# Reading the interface of a minibinder and a CYTH domain protein

A phenylalanine sits on a helix of the target with an isoleucine and a cysteine nearby, forming a hydrophobic patch bordered by loops and strands. The target is a CYTH domain-containing protein from unclassified Bacillota, possibly a single domain of it, and its partner here is an 89-residue minibinder.

Target sequence: MQSNIEIEAKVLLTKEEYQTLLKYLHLERYKKIEQVNHYVDTPNRELKDNDIALRIRETNDFILTLKTPLSEGLLEKNQNITWREYADLEDKGVFPKGDIKNFLEICGFNTMNFKILASLKTNRIELELDEGLLCLDENFYGKNNEITDYELEIESNSMEKAEELATKILKEIGVNKFKFNTHSKQSRAIDALK

Starting binder: NDDLELSIGLTVRELRGFMQYLFDKFVESLERYEESDDPEERARAEKKIEFISGVLDGLQAHYRRQVGEPDEFIDRLMREHNRLYRGFR

The two are predicted to dock like this:
Amino acid sequence: MQSNIEIEAKVLLTKEEYQTLLKYLHLERYKKIEQVNHYVDTPNRELKDNDIALRIRETNDFILTLKTPLSEGLLEKNQNITWREYADLEDKGVFPKGDIKNFLEICGFNTMNFKILASLKTNRIELELDEGLLCLDENFYGKNNEITDYELEIESNSMEKAEELATKILKEIGVNKFKFNTHSKQSRAIDALK
Amino acid sequence: NDDLELSIGLTVRELRGFMQYLFDKFVESLERYEESDDPEERARAEKKIEFISGVLDGLQAHYRRQVGEPDEFIDRLMREHNRLYRGFR
């Protein structure tokens, strides 16, 4: 199982702001990472109620990801799973075996109650910065992927630095009035299906 | 050993950080319980308090079973939790 501590600042963008950033950073022809995130929780959102996030990220492979809070940042644990394990969860409610399942069960969650509640497609562009990682996301979700939004994410060694980098970049393109986003992609995708 | 990986896939360092987060939420829930006059809000807070206490107990027990030795950070955190929980009950 692979892990890291994730510290990131997020800003929802208008389509115009997204396009301006693409031009400003010379990213129009950058390779886009196409991914689909399948968000997992109980129907009553028991994981969310405890600030735990669980997803299966589909690219060419399937990666089960657990995000759980620490005193600063989020602990991210990744476990490669097979297509069969993904399909067994979707079709039979059988959660993949491994360290993530063991962790959740010792925390008292019944993994037999876990379901895929929503999915979100993302076209992601990543840019390595000297002090962090910038991601520009074009997201599609809701019924028939009818909702589109755009998000800037800056990952760094501290929240202060992540916010500083995001603020600097946005100011450089003339965006001085913005709000750091705390409404996760997972919550947006699930809420859109209600 | 802070980098020792437990069978739940967390290092000891990660476990301490998660337990500290849970303890902070336990305290928040206690405060919400004490400050609210709404029976439904008090019931929700009480349920959260009981859930978090159970998770903290299970994580400490898991650490002890795997490592076989006490951890000073975990034990100090659990002593404070136990004191507050006993006062809540």
């Amino acid at each position: 199982m692979q892990s890291n501590i994730e510290i990131e600042a997020k800003v929802l963008l208008t389509k115009e702001e997204y396009q301006t950033l693409l031009k400003y950073l010379h990213l129009e022809r950058y390779k886009k990472i196409e991914q689909v995130n399948h968000y997992v929780d109980t129907p009553n959102r028991e994981l969310k109620d405890n600030d735990i996030a669980l997803r299966i990220r589909e690219t060419n492979d399937f990666i089960l990801t657990l995000k759980t809070p620490l005193s600063e940042g989020l602990l991210e644990k990744n476990q490669n799973i097979t297509w069969r394990e993904y399909a067994d969860l979707e079709d039979k409610g059988v959660f993949p075996k491994g360290d993530i399942k063991n962790f959740l069960e010792i925390c008292g969650f019944n993994t037999m109650n876990f379901k895929i509640l929503a999915s979100l497609k993302t076209n992601r562009i990543e840019l390595e910065l000297d002090e962090g990682l910038l991601c520009l996301d074009e997201n599609f979700y809701g019924k028939n992927n009818e909702i589109t939004d755009y998000e800037l994410e800056i990952e760094s060694n501290s929240m202060e630095k992540a916010e500083e980098l995001a603020t600097k970049i946005l100011k450089e393109i003339g965006v001085n009035k913005f709000k750091f986003n705390t409404h996760s992609k997972q919550s947006r995708a699930i809420d859109a299906l209600k | 050993n802070d980098d020792l990986e437990l069978s739940i896939g967390l290092t000891v360092r990660e476990l301490r950080g998660f337990m500290q987060y849970l303890f902070d939420k336990f305290v928040e829930s206690l405060e919400r319980y004490e400050e609210s006059d709404d029976p439904e809000e008090r019931a929700r807070a009480e349920k959260k308090i009981e859930f978090i206490s159970g998770v903290l107990d299970g994580l400490q027990a898991h650490y002890r079973r795997q490592v076989g030795e006490p951890d000073e950070f975990i034990d100090r955190l659990m002593r404070e939790h136990n004191r507050l929980y006993r006062g809540f009950r």

All structures and binding effects below are computed, so treat them as plausible estimates rather than measurements. Each variant makes its swaps in the running best binder, initially the starting design, and is compared with it.

## p.Ala45Leu

Problem: Binder Ala45, in helix 2, has no lasting contact with the target. What does a larger leucine do?

Solution: The variant ranks about level, and the starting design stays. Leucine also fails to engage the target, which probably explains the tie. Binder Lys48 loses its hydrogen bond to the backbone of target Asp49 at no evident cost.

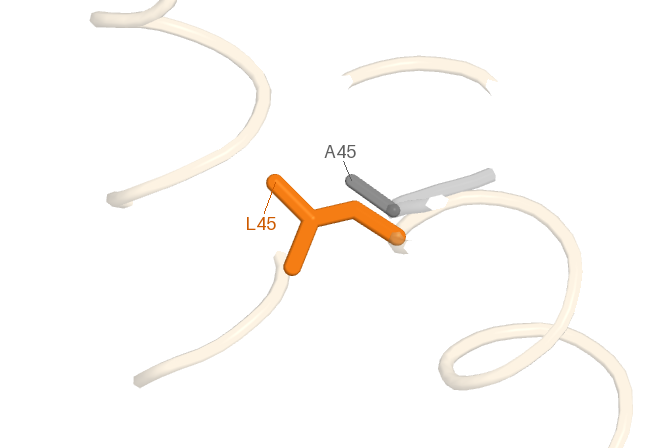
The p.Ala45Leu swap, old side chain gray and new orange, with no target residue (blue in close-ups) near enough to draw. These views use one predicted model apiece and draw its polar contacts as dashes; a bond that most other predictions lack is treated as absent in the text.

## p.Phe18Tyr

Problem: Binder Phe18, in helix 1, rests against target Thr68, Phe103 and Cys107. What follows from adding a hydroxyl to its ring?

Solution: Predicted affinity increases greatly, and this becomes the running best. Tyrosine keeps Phe103 and Cys107 but leaves Thr68, while binder Phe51 gains target Gly108. The hydroxyl may suit the edge of the hydrophobic patch, but no new hydrogen bond to the target appears, and the contacts do not explain so large a gain.

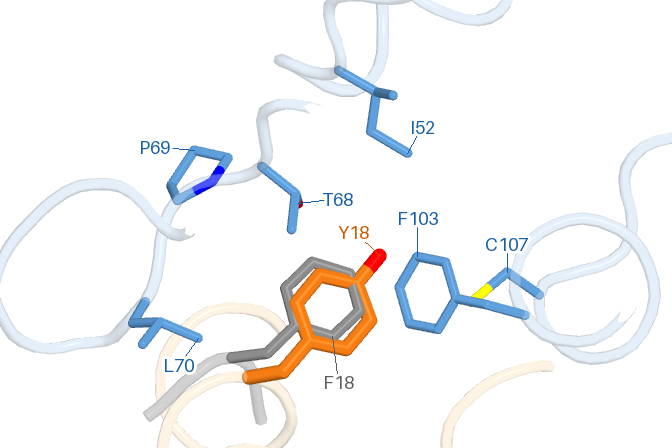
The p.Phe18Tyr swap among target Ile52, Thr68, Pro69, Leu70, Phe103 and Cys107.

## p.Tyr21Leu

Problem: Binder Tyr21, in helix 1, hydrogen-bonds to target Asp51 and lies against Pro69 and Leu70. How does leucine compare?

Solution: The variant is predicted to bind far more weakly, so tyrosine stays. Leucine still meets Pro69 and Leu70 but cannot bond to Asp51, and the backbone bond between binder Gly17 and target Ser71 also disappears. Hydrophobic contact alone seems insufficient here.

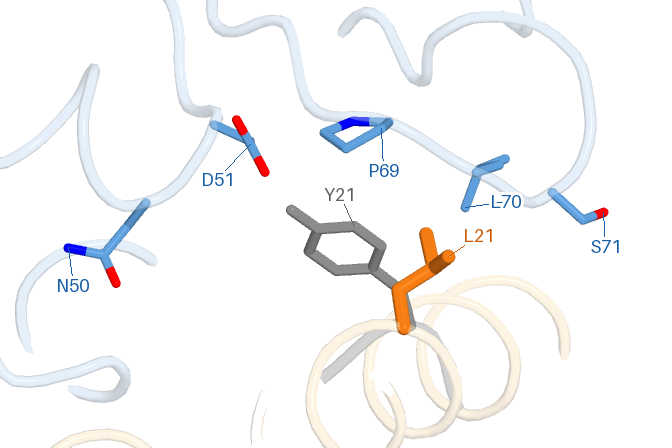
The p.Tyr21Leu swap beside target Asp51, Pro69, Leu70 and Ser71.

## p.Leu59Met

Problem: Binder Leu59, in helix 2, only grazes target Ile106. Does a flexible methionine change anything?

Solution: Predicted affinity holds steady, and leucine is retained. Methionine reaches target Phe103 and binder Leu10 gains target Lys77, while binder Phe51 loses target Gly108. These shifts may offset one another.

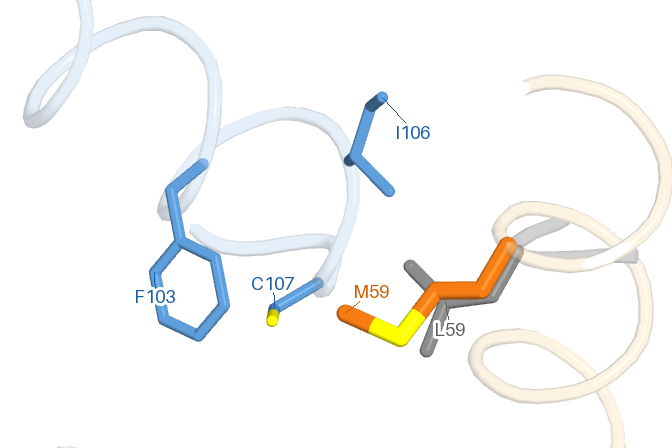
The p.Leu59Met swap near target Phe103, Ile106 and Cys107.

## p.Ser7His

Problem: Binder Ser7, in a loop, brushes target Asp99 and Asn102. What happens with a histidine ring there?

Solution: The prediction is a tie, so serine remains. Histidine makes the same faint contacts, suggesting a position on the fringe of the interface.

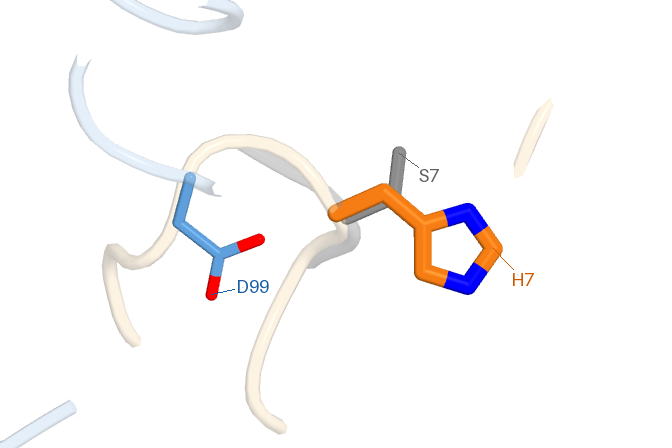
The p.Ser7His swap near target Asp99.

## p.Gly17Val

Problem: Binder Gly17, in helix 1, shares a backbone-to-backbone hydrogen bond with target Ser71. How does valine fare in its place?

Solution: The swap is predicted to destabilize the complex and is dropped. Valine touches target Leu70, but the Ser71 bond is gone. Among other shifts, binder Gln20 loses target Ser71 and binder Tyr18 loses target Cys107. Valine branches right beside the backbone, which may hold the target loop away.

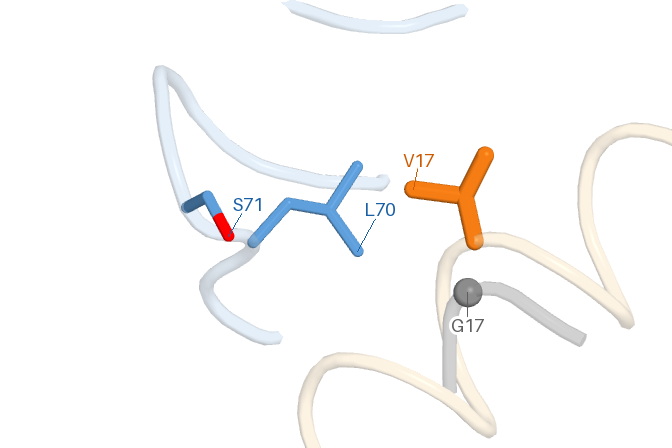
The p.Gly17Val swap beside target Leu70 and Ser71.

## p.Gly58Asn

Problem: Binder Gly58, in helix 2, scarcely reaches target Ile106. What is the effect of asparagine?

Solution: The variant comes out ahead in the prediction and becomes the running best. Asparagine hydrogen-bonds to the backbone of Ile106, and binder Lys48 gains a bond to target Asn50. The benefit may come from having a side chain that reaches Ile106, or from removing a flexible glycine from a helix.

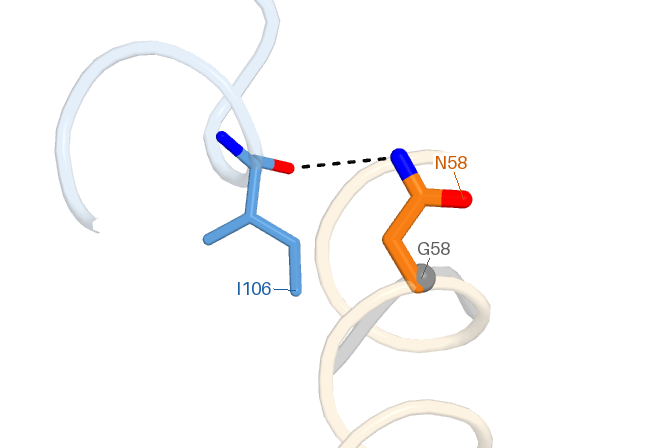
The p.Gly58Asn swap next to target Ile106.

## p.Tyr21Trp

Problem: Binder Tyr21 now nestles against target Asp51, Pro69 and Leu70, still hydrogen-bonded to Asp51. How does the larger tryptophan do?

Solution: It ranks lower, and tyrosine is kept. Tryptophan preserves the Pro69 and Leu70 contacts but, like leucine, loses Asp51. Its ring can donate a hydrogen bond, though presumably not from the spot the tyrosine hydroxyl occupies.

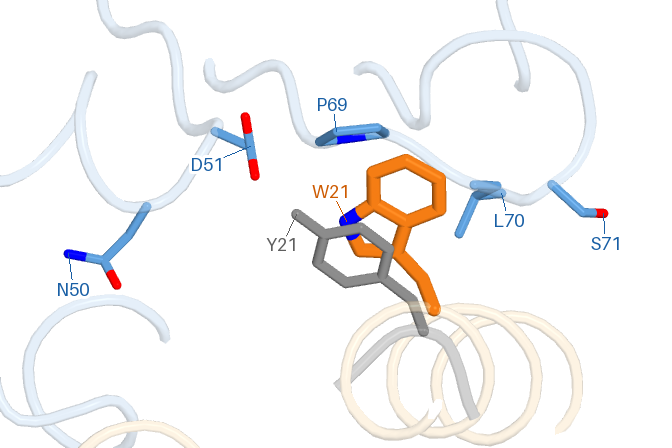
The p.Tyr21Trp swap beside target Asn50, Asp51, Pro69 and Leu70.

## p.Gly17Gln and p.Val55Ala

Problem: Binder Gly17 bonds to the backbone of target Ser71, and binder Val55, in helix 2, touches target Cys107. What if they become glutamine and alanine, respectively?

Solution: This variant is predicted to bind more tightly, and both swaps carry forward. Gln17 reaches target Leu70 while keeping the Ser71 bond, and Ala55 still meets Cys107. Elsewhere, binder Tyr18, Phe51 and Asn58 settle against target Leu70, Asn50 and Ile106, respectively, though binder Lys48 loses its Asn50 bond. Glutamine, unbranched near the backbone, may fit where valine did not, but neither swap can be credited alone.

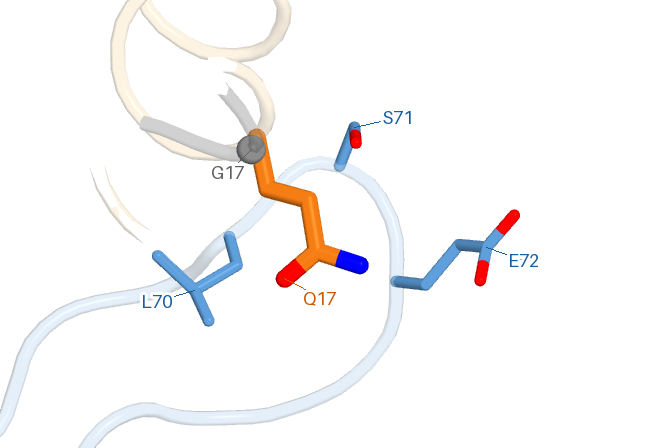
The p.Gly17Gln swap beside target Leu70, Ser71 and Glu72.

## p.Asn58Met

Problem: Binder Asn58 leans on target Ile106 and bonds to its backbone. Where does a nonpolar methionine rank?

Solution: It ranks about equal, so asparagine stays. Methionine gives up the bond but still touches Ile106, and binder Leu59 gains target Cys107. Nonpolar contact can apparently stand in for this hydrogen bond.

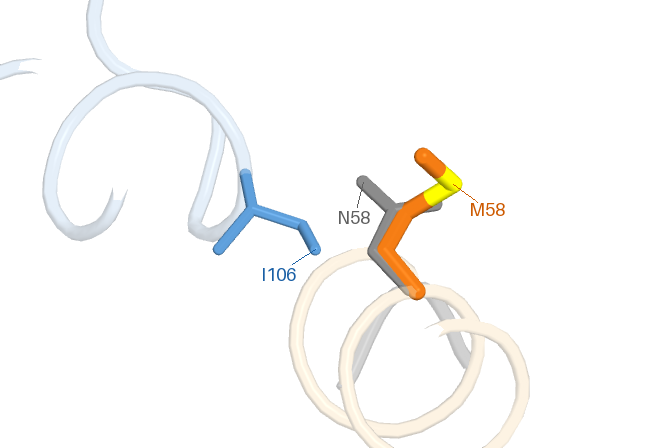
The p.Asn58Met swap next to target Ile106.

## p.Tyr63His and p.Arg64Asp

Problem: Binder Tyr63 and Arg64, in helix 2, make no consistent target contact. Do a smaller ring and a reversed charge matter?

Solution: Predicted affinity is essentially unchanged, and neither swap is kept. His63 and Asp64 also stay clear of the target, the likely reason.

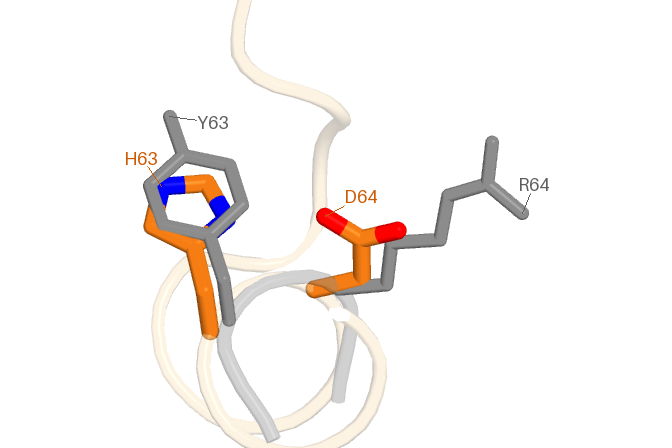
The p.Tyr63His and p.Arg64Asp swaps, with no target residue close enough to draw.

## p.Glu34Asp

Problem: Binder Glu34, in helix 1, has no regular partner on the target. What does shortening it to aspartate do?

Solution: The variant draws level in the prediction, and glutamate remains. Aspartate keeps the charge and finds no partner either, so the interface probably sees little difference.

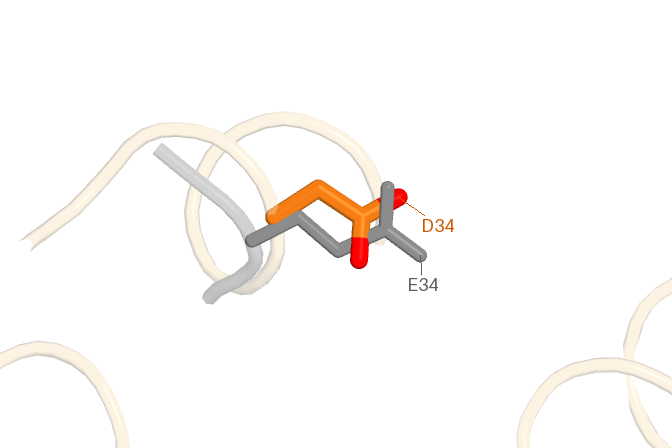
The p.Glu34Asp swap, with no target residue in drawing range.

## p.Ser7Glu and p.Ala55Met

Problem: Binder Ser7 skims target Asp99 and Asn102, while binder Ala55 contacts target Cys107. How do an acidic glutamate at 7 and a long methionine at 55 fare together?

Solution: The pair ranks alongside the running best and is not adopted. Both new residues keep the old contacts, while binder Tyr18 loses Cys107. Unless the two effects cancel, position 55 does not seem to require a small side chain.

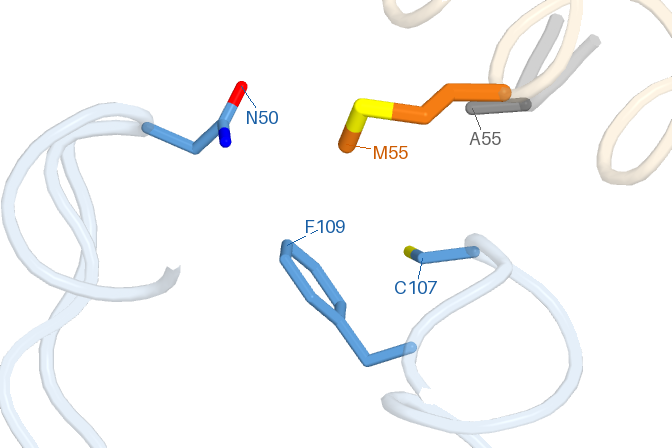
The p.Ala55Met swap near target Asn50, Cys107 and Phe109.

## p.Phe51Leu

Problem: Binder Phe51, in helix 2, covers target Asn50, Gly108 and Phe109. What happens when leucine replaces the ring?

Solution: Predicted binding is much the same, and phenylalanine stays. Leucine loses Asn50 but holds Gly108 and Phe109, and binder Glu5 no longer sits close to the like-charged target Asp99. Hydrophobic bulk may matter more here than aromaticity.

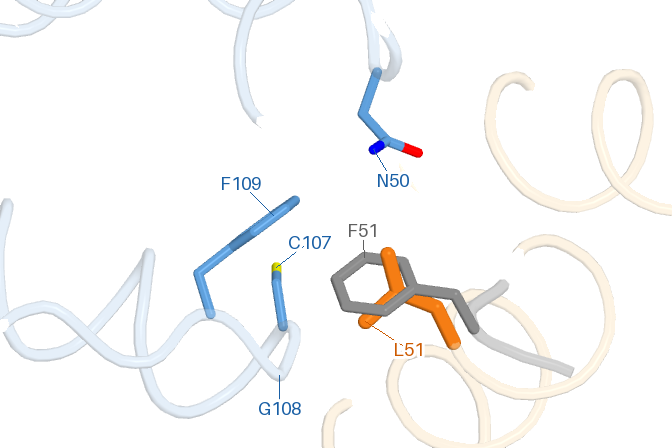
The p.Phe51Leu swap among target Asn50, Cys107, Gly108 and Phe109.

## p.Leu59Pro

Problem: Binder Leu59 makes only glancing contact with target Ile106. What does proline do at this helix 2 position?

Solution: Predicted affinity decreases sharply, and the swap is discarded. Proline touches Ile106, but binder Ile8 loses target Asn102 and Phe103, and binder Leu10 loses target Leu75. Methionine was tolerated, so the likely cause is proline's backbone: lacking an amide hydrogen, it may distort the helix and displace the binder's loop.

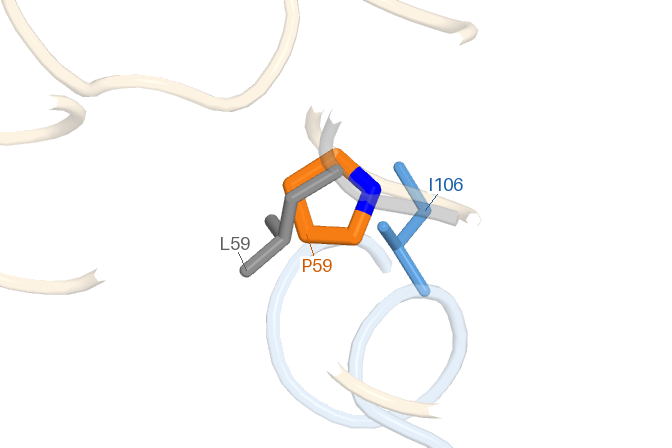
The p.Leu59Pro swap next to target Ile106.

## p.Ile8Leu

Problem: Binder Ile8, in the loop, sits against target Asn102, Phe103 and Ile106. Does its isomer leucine behave differently?

Solution: The two rank about the same, and isoleucine is retained. Leucine meets the same residues, so this spot appears to accept either branching pattern.

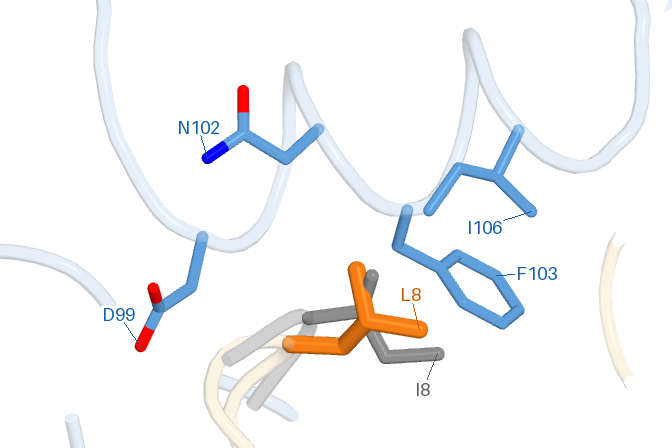
The p.Ile8Leu swap among target Asp99, Asn102, Phe103 and Ile106.

## p.Glu5His

Problem: Binder Glu5, in the loop, lies near target Asp99, which is also negative. What comes of swapping in histidine?

Solution: The prediction hardly moves, so glutamate stays. Histidine removes the like-charge pairing but forms no lasting target contact. The repulsion was probably weak, perhaps screened by water.

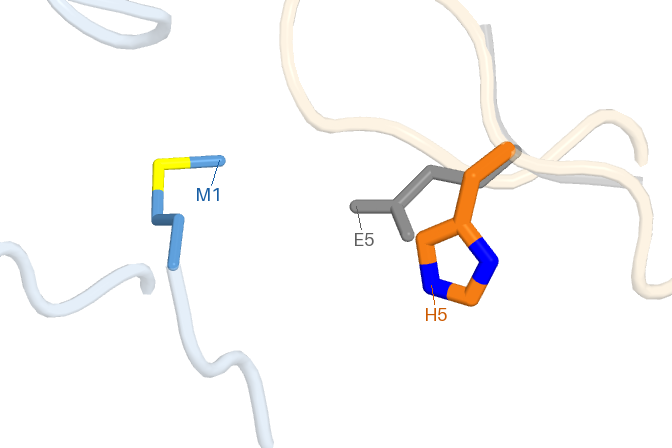
The p.Glu5His swap near target Met1.

## The overall best design

The best design carries p.Gly17Gln, p.Phe18Tyr, p.Val55Ala and p.Gly58Asn. It ranks far higher than the start, and its interface is predicted with confidence.

Final binder: NDDLELSIGLTVRELRQYMQYLFDKFVESLERYEESDDPEERARAEKKIEFISGALDNLQAHYRRQVGEPDEFIDRLMREHNRLYRGFR

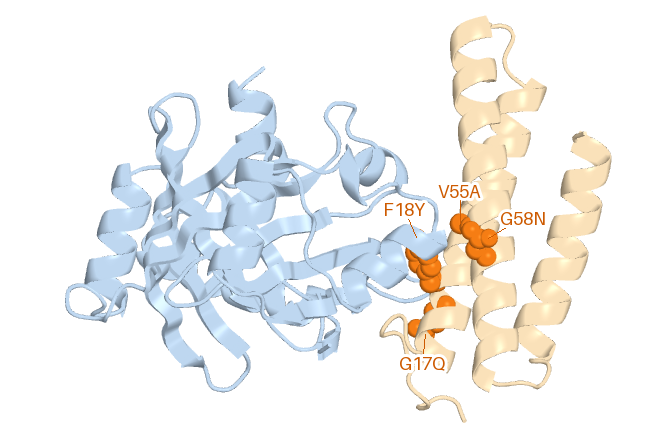
The final complex, target pale blue and binder pale orange, with side chains that differ from the start as orange spheres.

## What this target wants

In binder helix 1, the predictions favor tyrosine at 18, against target Phe103 and Cys107, and tyrosine at 21, hydrogen-bonded to target Asp51. At 17 they favor keeping the backbone bond to target Ser71, as glycine and glutamine do.

In helix 2, they favor asparagine or methionine over glycine at 58, reaching target Ile106. Position 51 accepts phenylalanine or leucine against target Gly108 and Phe109, and nonpolar side chains of several sizes at 55 meet target Cys107.

Binder Ile8 and Leu10 add hydrophobic cover for target Phe103, and binder Glu14 forms a salt bridge with target Lys77, although positions 10 and 14 were never varied. Swaps at the fringe or away from the target make little predicted difference. The choices to avoid, by these predictions, are valine at 17, replacements at 21 that give up target Asp51, and proline within helix 2 at 59.